Scientist: The target is magnesium-dependent phosphatase 1, from a placental mammal. Where does our 81-residue minibinder sit on it?

Colleague: Along a target strand and the neighbouring helices and loops. The structures and the effects on binding all come from computation, so treat them as plausible estimates rather than measurements.

Scientist: Here is the target sequence: MARLPKLAVFDLDYTLWPFWVDTHVDPPFHKRSDGTVRDRRGQTVRLYPEVPEVLERLQGLGVPVAAASRTGEVEGANQLLELFDLVRYFVHREIYPGSKITHFERLQRKTGVPLSQMIFFDDERRNIVDVSKLGTEWCYLHSCPERNEPSDPNPRIRDICKGPSWTLKSNPVNEPHLRHRTARTPGGHFQGKRRRGQPLKKQYRN

And here is the starting binder: MRKPLRTEVEIFEDKNGIIHVVIEQLFEEPDGSRKIKTTHVMMKASEEHAELLLSIFLLRGGLSEEEVEEGLERYREMKAQ

Co-folded model of the target and the binder:
């Protein structure tokens, strides 16, 4: 049986929806008869389109899901989860200001899941740095601002998408290095031996 | 959701064991101009969890299921070297 993480923990802002709930919109929210969700000023708010599918996939795999958000807009955030019909995916919702370390410690107490068996999804580097010190696995997504197609081919993609640096990761763009990985689990289609990792060459798909 | 004219995926592991997935998508706007969207995923995870994380973030980044599967195959090729 493949080994799966025991808990997947999601940030909210810029992870489930493309805005800060305490800044870019005006709670409270309501759902109109056409199904759209609006803030108090009538602005439509939306999830990233793929979010329901991601949550359904995790549910289908039996991976429990929790929310961890540092927003001070607690009621608005919870209202959005209700209006978008997402509450059913979350075994726990930790939504309140402060360091996310607190959120993860409370999740550990509530679930009994060791921190090393949690996977954390966030778009903010400070949260990743703080939470990674607890031994969680993590995933960080950064989208560069869209740009016009140049007359030349794009320079190295990693030069364009230099993510915000943190101590050990400030070099990933400059060193397309190889990492040996070892398969060790029954969940593995992975039969790897230590490899000289190499960057894959740029590939276009049409 | 708009469909890209082209999608480019680069996957590599750096010296710290961080897996990088860089997706570049070319779109044509209604006015005929062309835009490039670049998504960069970095992850620190065990090999057992890495394919799940990749699939989740590739989907969240707007890739089709076919593009997700290609990304997973590229990851597997990198691991098999």
């Amino acid at each position: 049986m493949a080994r799966l993480p025991k808990l997947a923990v999601f940030d909210l802002d810029y992870t489930l929806w493309p805005f800060w709930v305490d800044t870019h919109v005006d709670p409270p929210f309501h759902k109109r008869s056409d199904g759209t969700v609006r803030d108090r000023r009538g602005q439509t708010v939306r999830l990233y389109p793929e979010v329901p599918e991601v949550l359904e996939r995790l549910q289908g795999l039996g991976v429990p899901v929790a929310a961890a958000s540092r927003t001070g807009e607690v009621e608005g955030a919870n209202q959005l989860l209700e209006l978008f019909d997402l509450v059913r995916y979350f075994v726990h919702r930790e939504i309140y200001p402060g360091s996310k370390i607190t959120h993860f410690e409370r999740l550990q107490r509530k679930t009994g899941v060791p921190l090393s068996q949690m996977i954390f999804f966030d778009d903010e580097r400070r949260n990743i740095v703080d939470v990674s010190k607890l031994g969680t696995e993590w995933c960080y997504l950064h989208s560069c601002p869209e740009r016009n197609e140049p007359s030349d081919p794009n320079p190295r993609i990693r030069d364009i998408c230099k993510g915000p640096s943190w101590t050990l990761k400030s070099n990933p763009v400059n060193e397309p290095h190889l990492r040996h990985r070892t398969a060790r689990t029954p969940g593995g289609h992975f039969q790897g031996k230590r490899r000289r990792g190499q960057p894959l060459k740029k590939q276009y798909r049409n | 959701m708009r469909k890209p004219l082209r999608t480019e995926v680069e996957i590599f592991e750096d010296k710290n064991g961080i897996i990088h997935v860089v997706i570049e998508q070319l779109f044509e706007e209604p006015d005929g101009s062309r835009k490039i969207k670049t998504t960069h995923v970095m992850m620190k995870a065990s090999e057992e969890h890495a394919e799940l994380l990749l699939s989740i973030f590739l989907l969240r980044g707007g890739l089709s299921e076919e593009e997700v599967e290609e990304g997973l195959e590229r990851y597997r090729e990198m691991k098999a070297q």

We compare each candidate with the baseline, the best design so far. Is the binder predicted to bind better with F12E?

Colleague: No, about the same, so the baseline stays. F12, on the binder's first strand, rests against target R158, whereas glutamate finds no lasting partner despite that nearby positive charge. The aromatic contact seems dispensable.

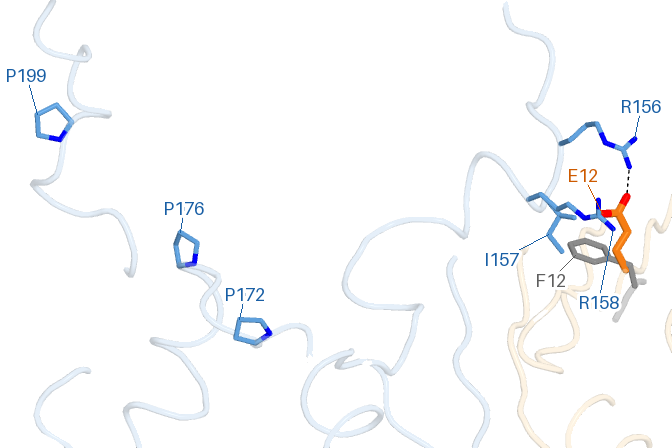
F12E near target I157 and R158, with the old side chain gray, the new one orange and target residues blue. The close-ups each come from a single predicted structure, whose polar contacts are dashed; the text counts only contacts that most of the models share.

Scientist: Is the V41I candidate worth pursuing for binding?

Colleague: Not for binding; the prediction is essentially unchanged. On the binder's third strand, valine and the longer isoleucine both touch target L141. Binder I36 gains contact with target I157, while binder E65 loses its salt bridge to target R57, perhaps an even trade.

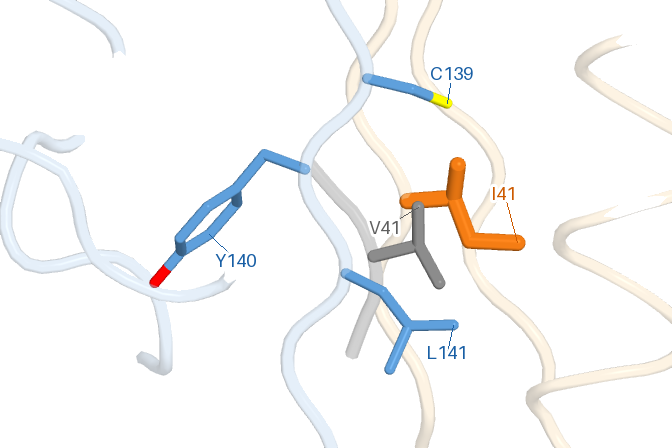
V41I beside target C139, Y140 and L141.

Scientist: Assume N16M/M42L/L53N is introduced. Is binding predicted to drop?

Colleague: No, it's predicted to stay level, and the baseline stands. Binder loop position 16 only grazes the target either way. On the third strand, L42 keeps methionine's contacts with target W138 and Y140 and adds W166. On the first helix, N53 stays against target I119 but exchanges F121 for C139. Individual gains and losses could be cancelling.

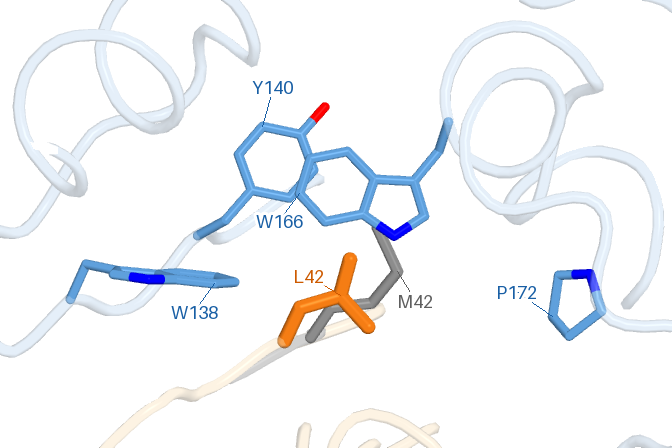
M42L among target W138, Y140 and W166.

Scientist: Does the binder bind better with E47P/H49N/K79A?

Colleague: No, it's predicted to bind worse. Binder helix positions 47 and 79 have no stable target contacts before or after. At binder position 49, asparagine preserves histidine's hydrogen bond to target E137 but loses the packing against L4 and P5. Losing the ring may be the cost, though the other mutations could contribute.

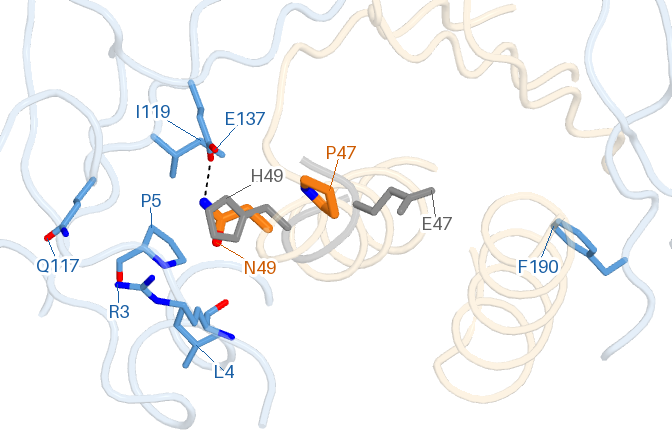
H49N and E47P, with target L4, P5 and E137.

Scientist: Is M1Y worth pursuing?

Colleague: Not for binding, which is predicted to be much the same. The binder's first residue lies against target E50 as methionine and lets go as tyrosine, suggesting that this contact matters little.

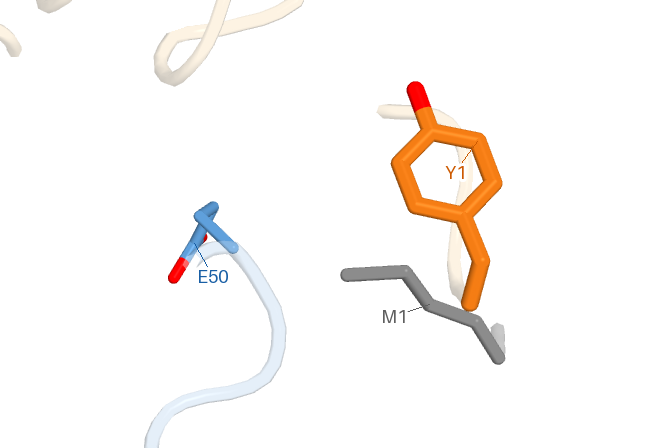
M1Y near target E50.

Scientist: Suppose we introduce L53A. Is binding predicted to drop?

Colleague: No, it's predicted to rise sharply, and this becomes the baseline. Leucine on the binder's first helix touches target I119 and F121; alanine touches F121 and C139. As the binder repositions, its I56 reaches target F10, and its F57 reaches target T15 and D122. A small side chain probably lets the helix settle better, which the bulkier, polar asparagine tried earlier may not allow.

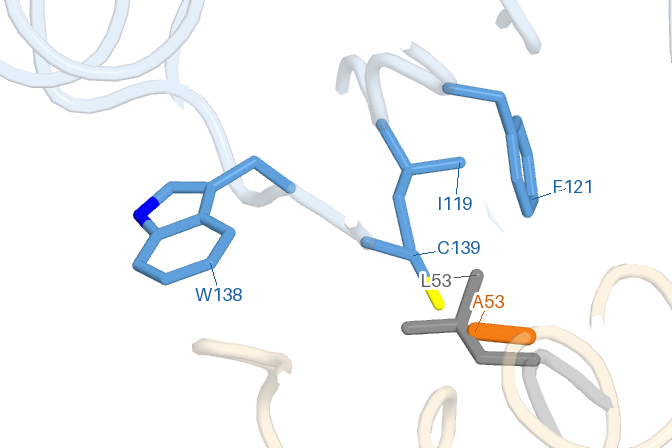
L53A facing target I119, F121 and C139.

Scientist: Does this baseline bind better with H49F?

Colleague: No, the prediction is far worse. Phenylalanine still meets target L4, P5 and E137, and adds Q117, but cannot make histidine's hydrogen bond to E137. Binder A45 also loses target E137, and binder F57 loses target T15 and D122. A nonpolar ring apparently makes a poor neighbour for that carboxylate.

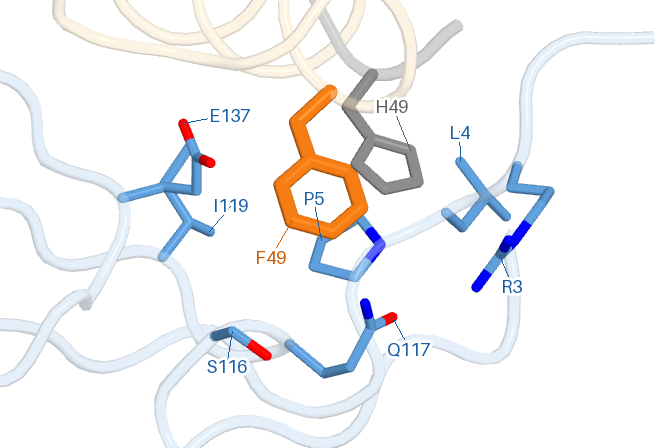
H49F near target L4, P5, Q117 and E137, with the old binder laid onto the new pose.

Scientist: Is V41I/K44R/R60K a candidate to pursue?

Colleague: No, it's expected to bind worse. Both third-strand mutations preserve their contacts, I41 with target L141 and R44 with target W138. On the binder's first helix, R60 hydrogen-bonds to the backbone of target Y14 and T15, while lysine only lies against T15 and Y48. Binder F57 again loses target T15 and D122. Arginine's broader set of hydrogen-bond donors may suit this spot, but its effect isn't isolated.

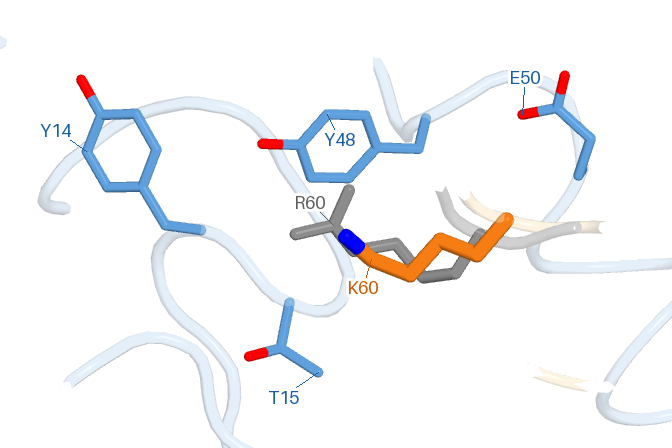
R60K near target Y14, T15 and Y48, with the old binder superimposed on the new pose.

Scientist: With R2K/K15E/A45V, is binding predicted to fall?

Colleague: No, it's predicted to rise, so all three loop mutations enter the baseline. Valine at 45 keeps alanine's contact with target E137 and also reaches the hydrophobic I119. Binder position 2 gives up its salt bridge to target E146, position 15 remains without a partner, and binder K37, T39 and V41 lose packing. The added nonpolar contact is a plausible explanation, though no single mutation can take the credit.

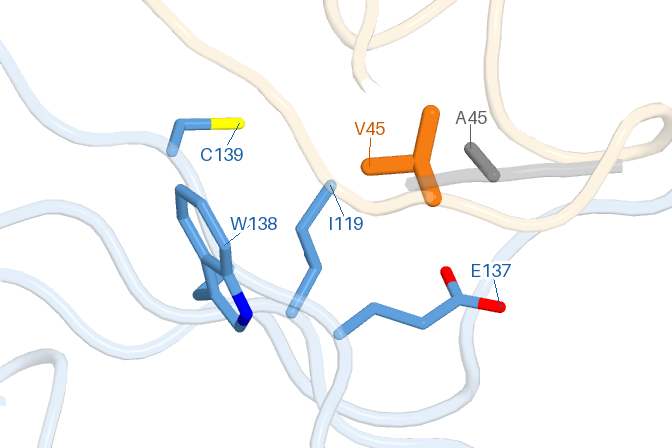
A45V beside target I119 and E137, with the old binder overlaid on the new pose.

Scientist: Does V41I improve binding in this new setting?

Colleague: No, here it's predicted to weaken it. Valine now only brushes target Y140, while isoleucine sits against L141. Binder T39, M42 and R60 gain packing too, although binder L59 loses target R57. The contacts don't readily explain the decline.

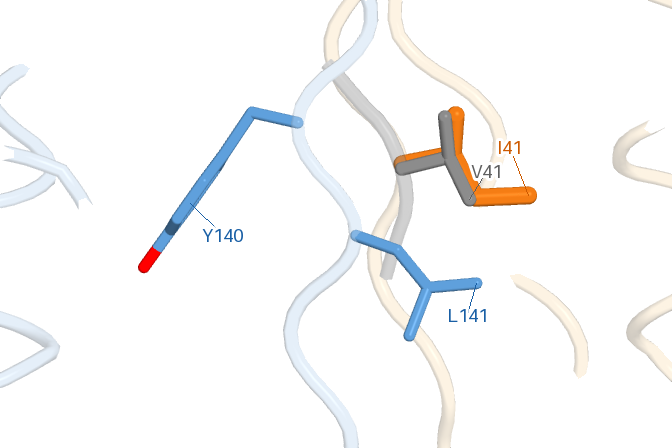
V41I beside target Y140 and L141, with the old binder laid over the new pose.

Scientist: Is the E48Y candidate worth taking further?

Colleague: No, its predicted binding is worse. Both side chains lie against target R3 from the binder's first helix, but tyrosine removes a negative charge that probably complements that arginine. Binder T39 and V41 gain target L141, while binder L59 again parts from target R57.

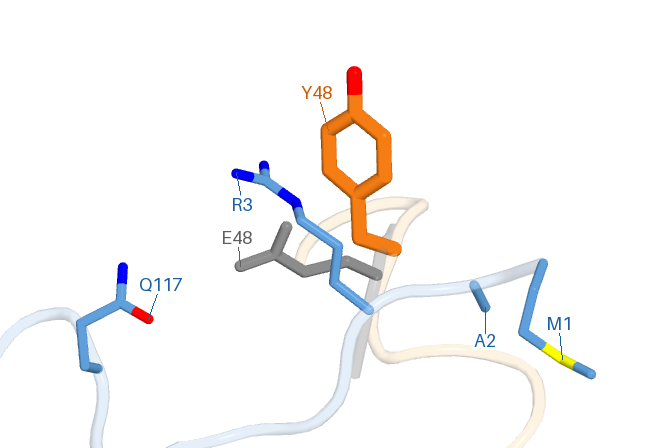
E48Y near target R3 and Q117.

Scientist: Assume V9A/I11Y/E67L goes in. Is binding expected to drop?

Colleague: Yes, it's predicted to drop. On the binder's first strand, alanine loses valine's contact with target W166, and position 11 moves from target L168 to F190. On the second helix, position 67 leaves target P164 and merely skims Y204. Lost hydrophobic packing may outweigh the contacts gained elsewhere, but the three effects can't be separated.

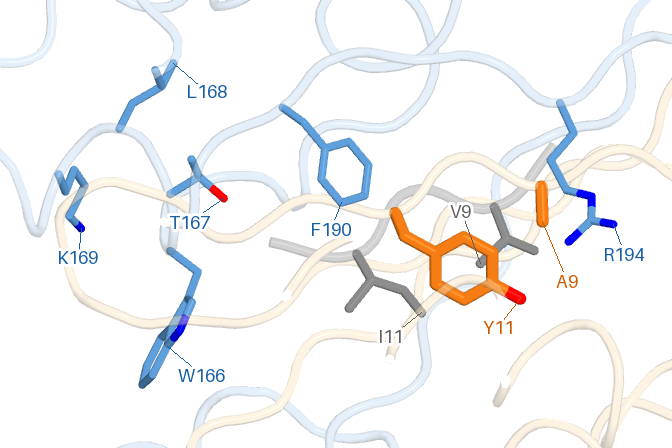
V9A and I11Y, with target W166, L168 and F190.

Scientist: Does the binder do better with E10A?

Colleague: No, predicted binding is about the same, so glutamate stays. This first-strand position trades a salt bridge with target K169 for packing against I157, C161 and S165, and binder F12 gains target C161. The two arrangements seem comparable.

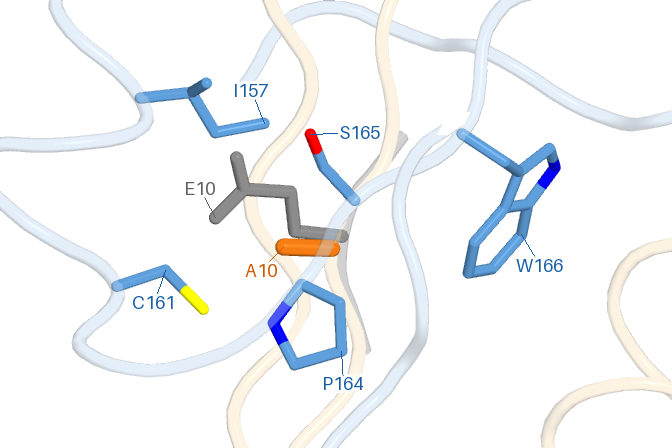
E10A near target I157, C161 and S165, with the old binder placed on the new pose.

Scientist: Is F57M worth pursuing for binding?

Colleague: Yes, it's predicted to bind better and joins the baseline. From the binder's first helix, methionine touches the same target residues as phenylalanine: F121, C139 and L141. Meanwhile, binder T39 and V41 regain target L141, and binder M42 regains target W138. A flexible hydrophobic chain may let helix and strand fit the target together more easily than a rigid ring does.

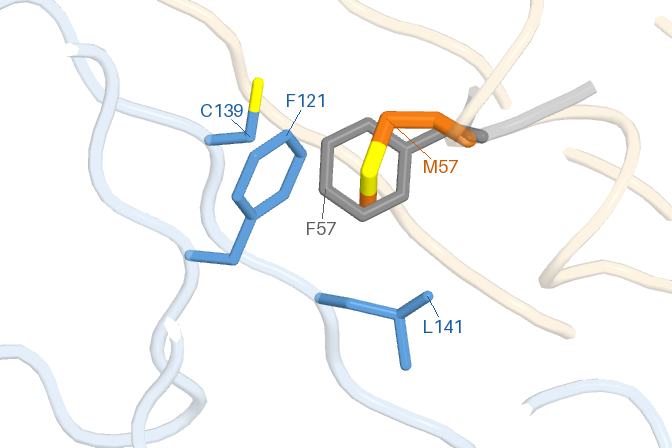
F57M against target F121, C139 and L141.

Scientist: If V22Y/T38F/V41I is introduced, is binding predicted to drop?

Colleague: No, it's predicted to hold level, leaving the baseline as it is. On the binder's second strand, tyrosine just grazes target C161, where valine has no stable contact. Binder F38 keeps threonine's backbone hydrogen bond to target C144 and adds packing with I160, while position 41 stays on target L141. Possibly offsetting the gains, binder R34 loses its salt bridge to target E149, and binder K35 its packing against target N148.

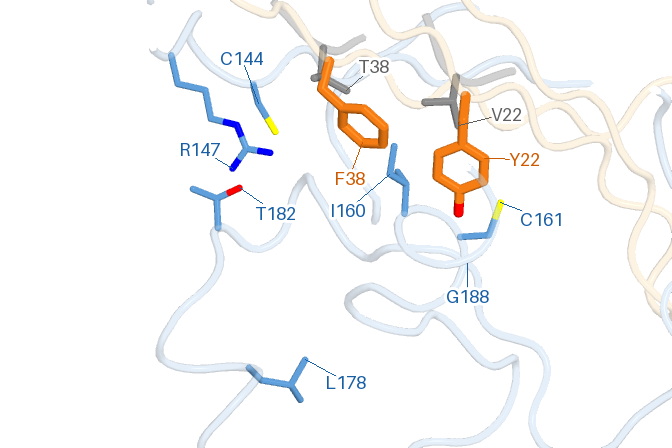
T38F and V22Y, with target C144, I160 and C161.

Scientist: Which design is best overall?

Colleague: The one carrying R2K/K15E/A45V/L53A/F57M. It's predicted to bind far better than the start, and its interface is modelled with confidence. Its sequence is: MKKPLRTEVEIFEDENGIIHVVIEQLFEEPDGSRKIKTTHVMMKVSEEHAELALSIMLLRGGLSEEEVEEGLERYREMKAQ

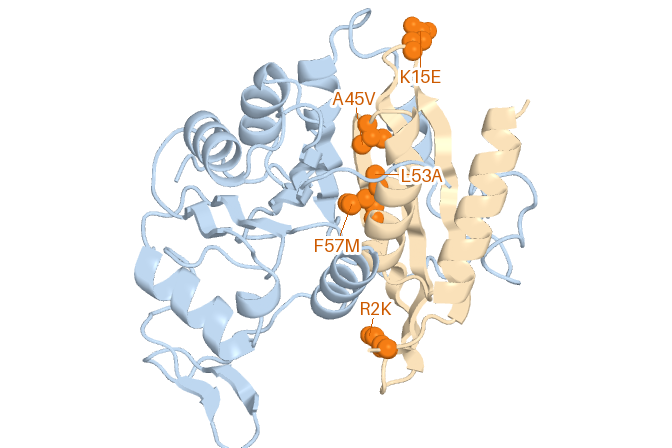
The final complex, with the target pale blue, the binder pale orange and side chains that differ from the start as orange spheres.

Scientist: So what does this target want from a binder?

Colleague: The predictions favor a paired strand with a closely fitting helix beside it. Binder residues 34 to 44 form a ladder of backbone hydrogen bonds along target residues 138 to 149. On the helix, binder L52, I56 and M57 cover a hydrophobic surface that includes target L58, F121 and L141. Fit seems to matter more than bulk there, with small alanine favored at binder position 53 and flexible methionine at 57. Valine at 45 may help, though it is only seen alongside other mutations.

Around that core, the predictions favor polar partners: binder H49, which both packs and hydrogen-bonds to target E137, an acidic residue at binder position 48 beside target R3, and, less certainly, arginine at binder position 60. In the binder, they argue against phenylalanine at 49, tyrosine at 48 and isoleucine at 41, which is neutral or harmful depending on the setting. The pose shifts with every candidate, so judge an added contact together with what changes across the rest of the interface.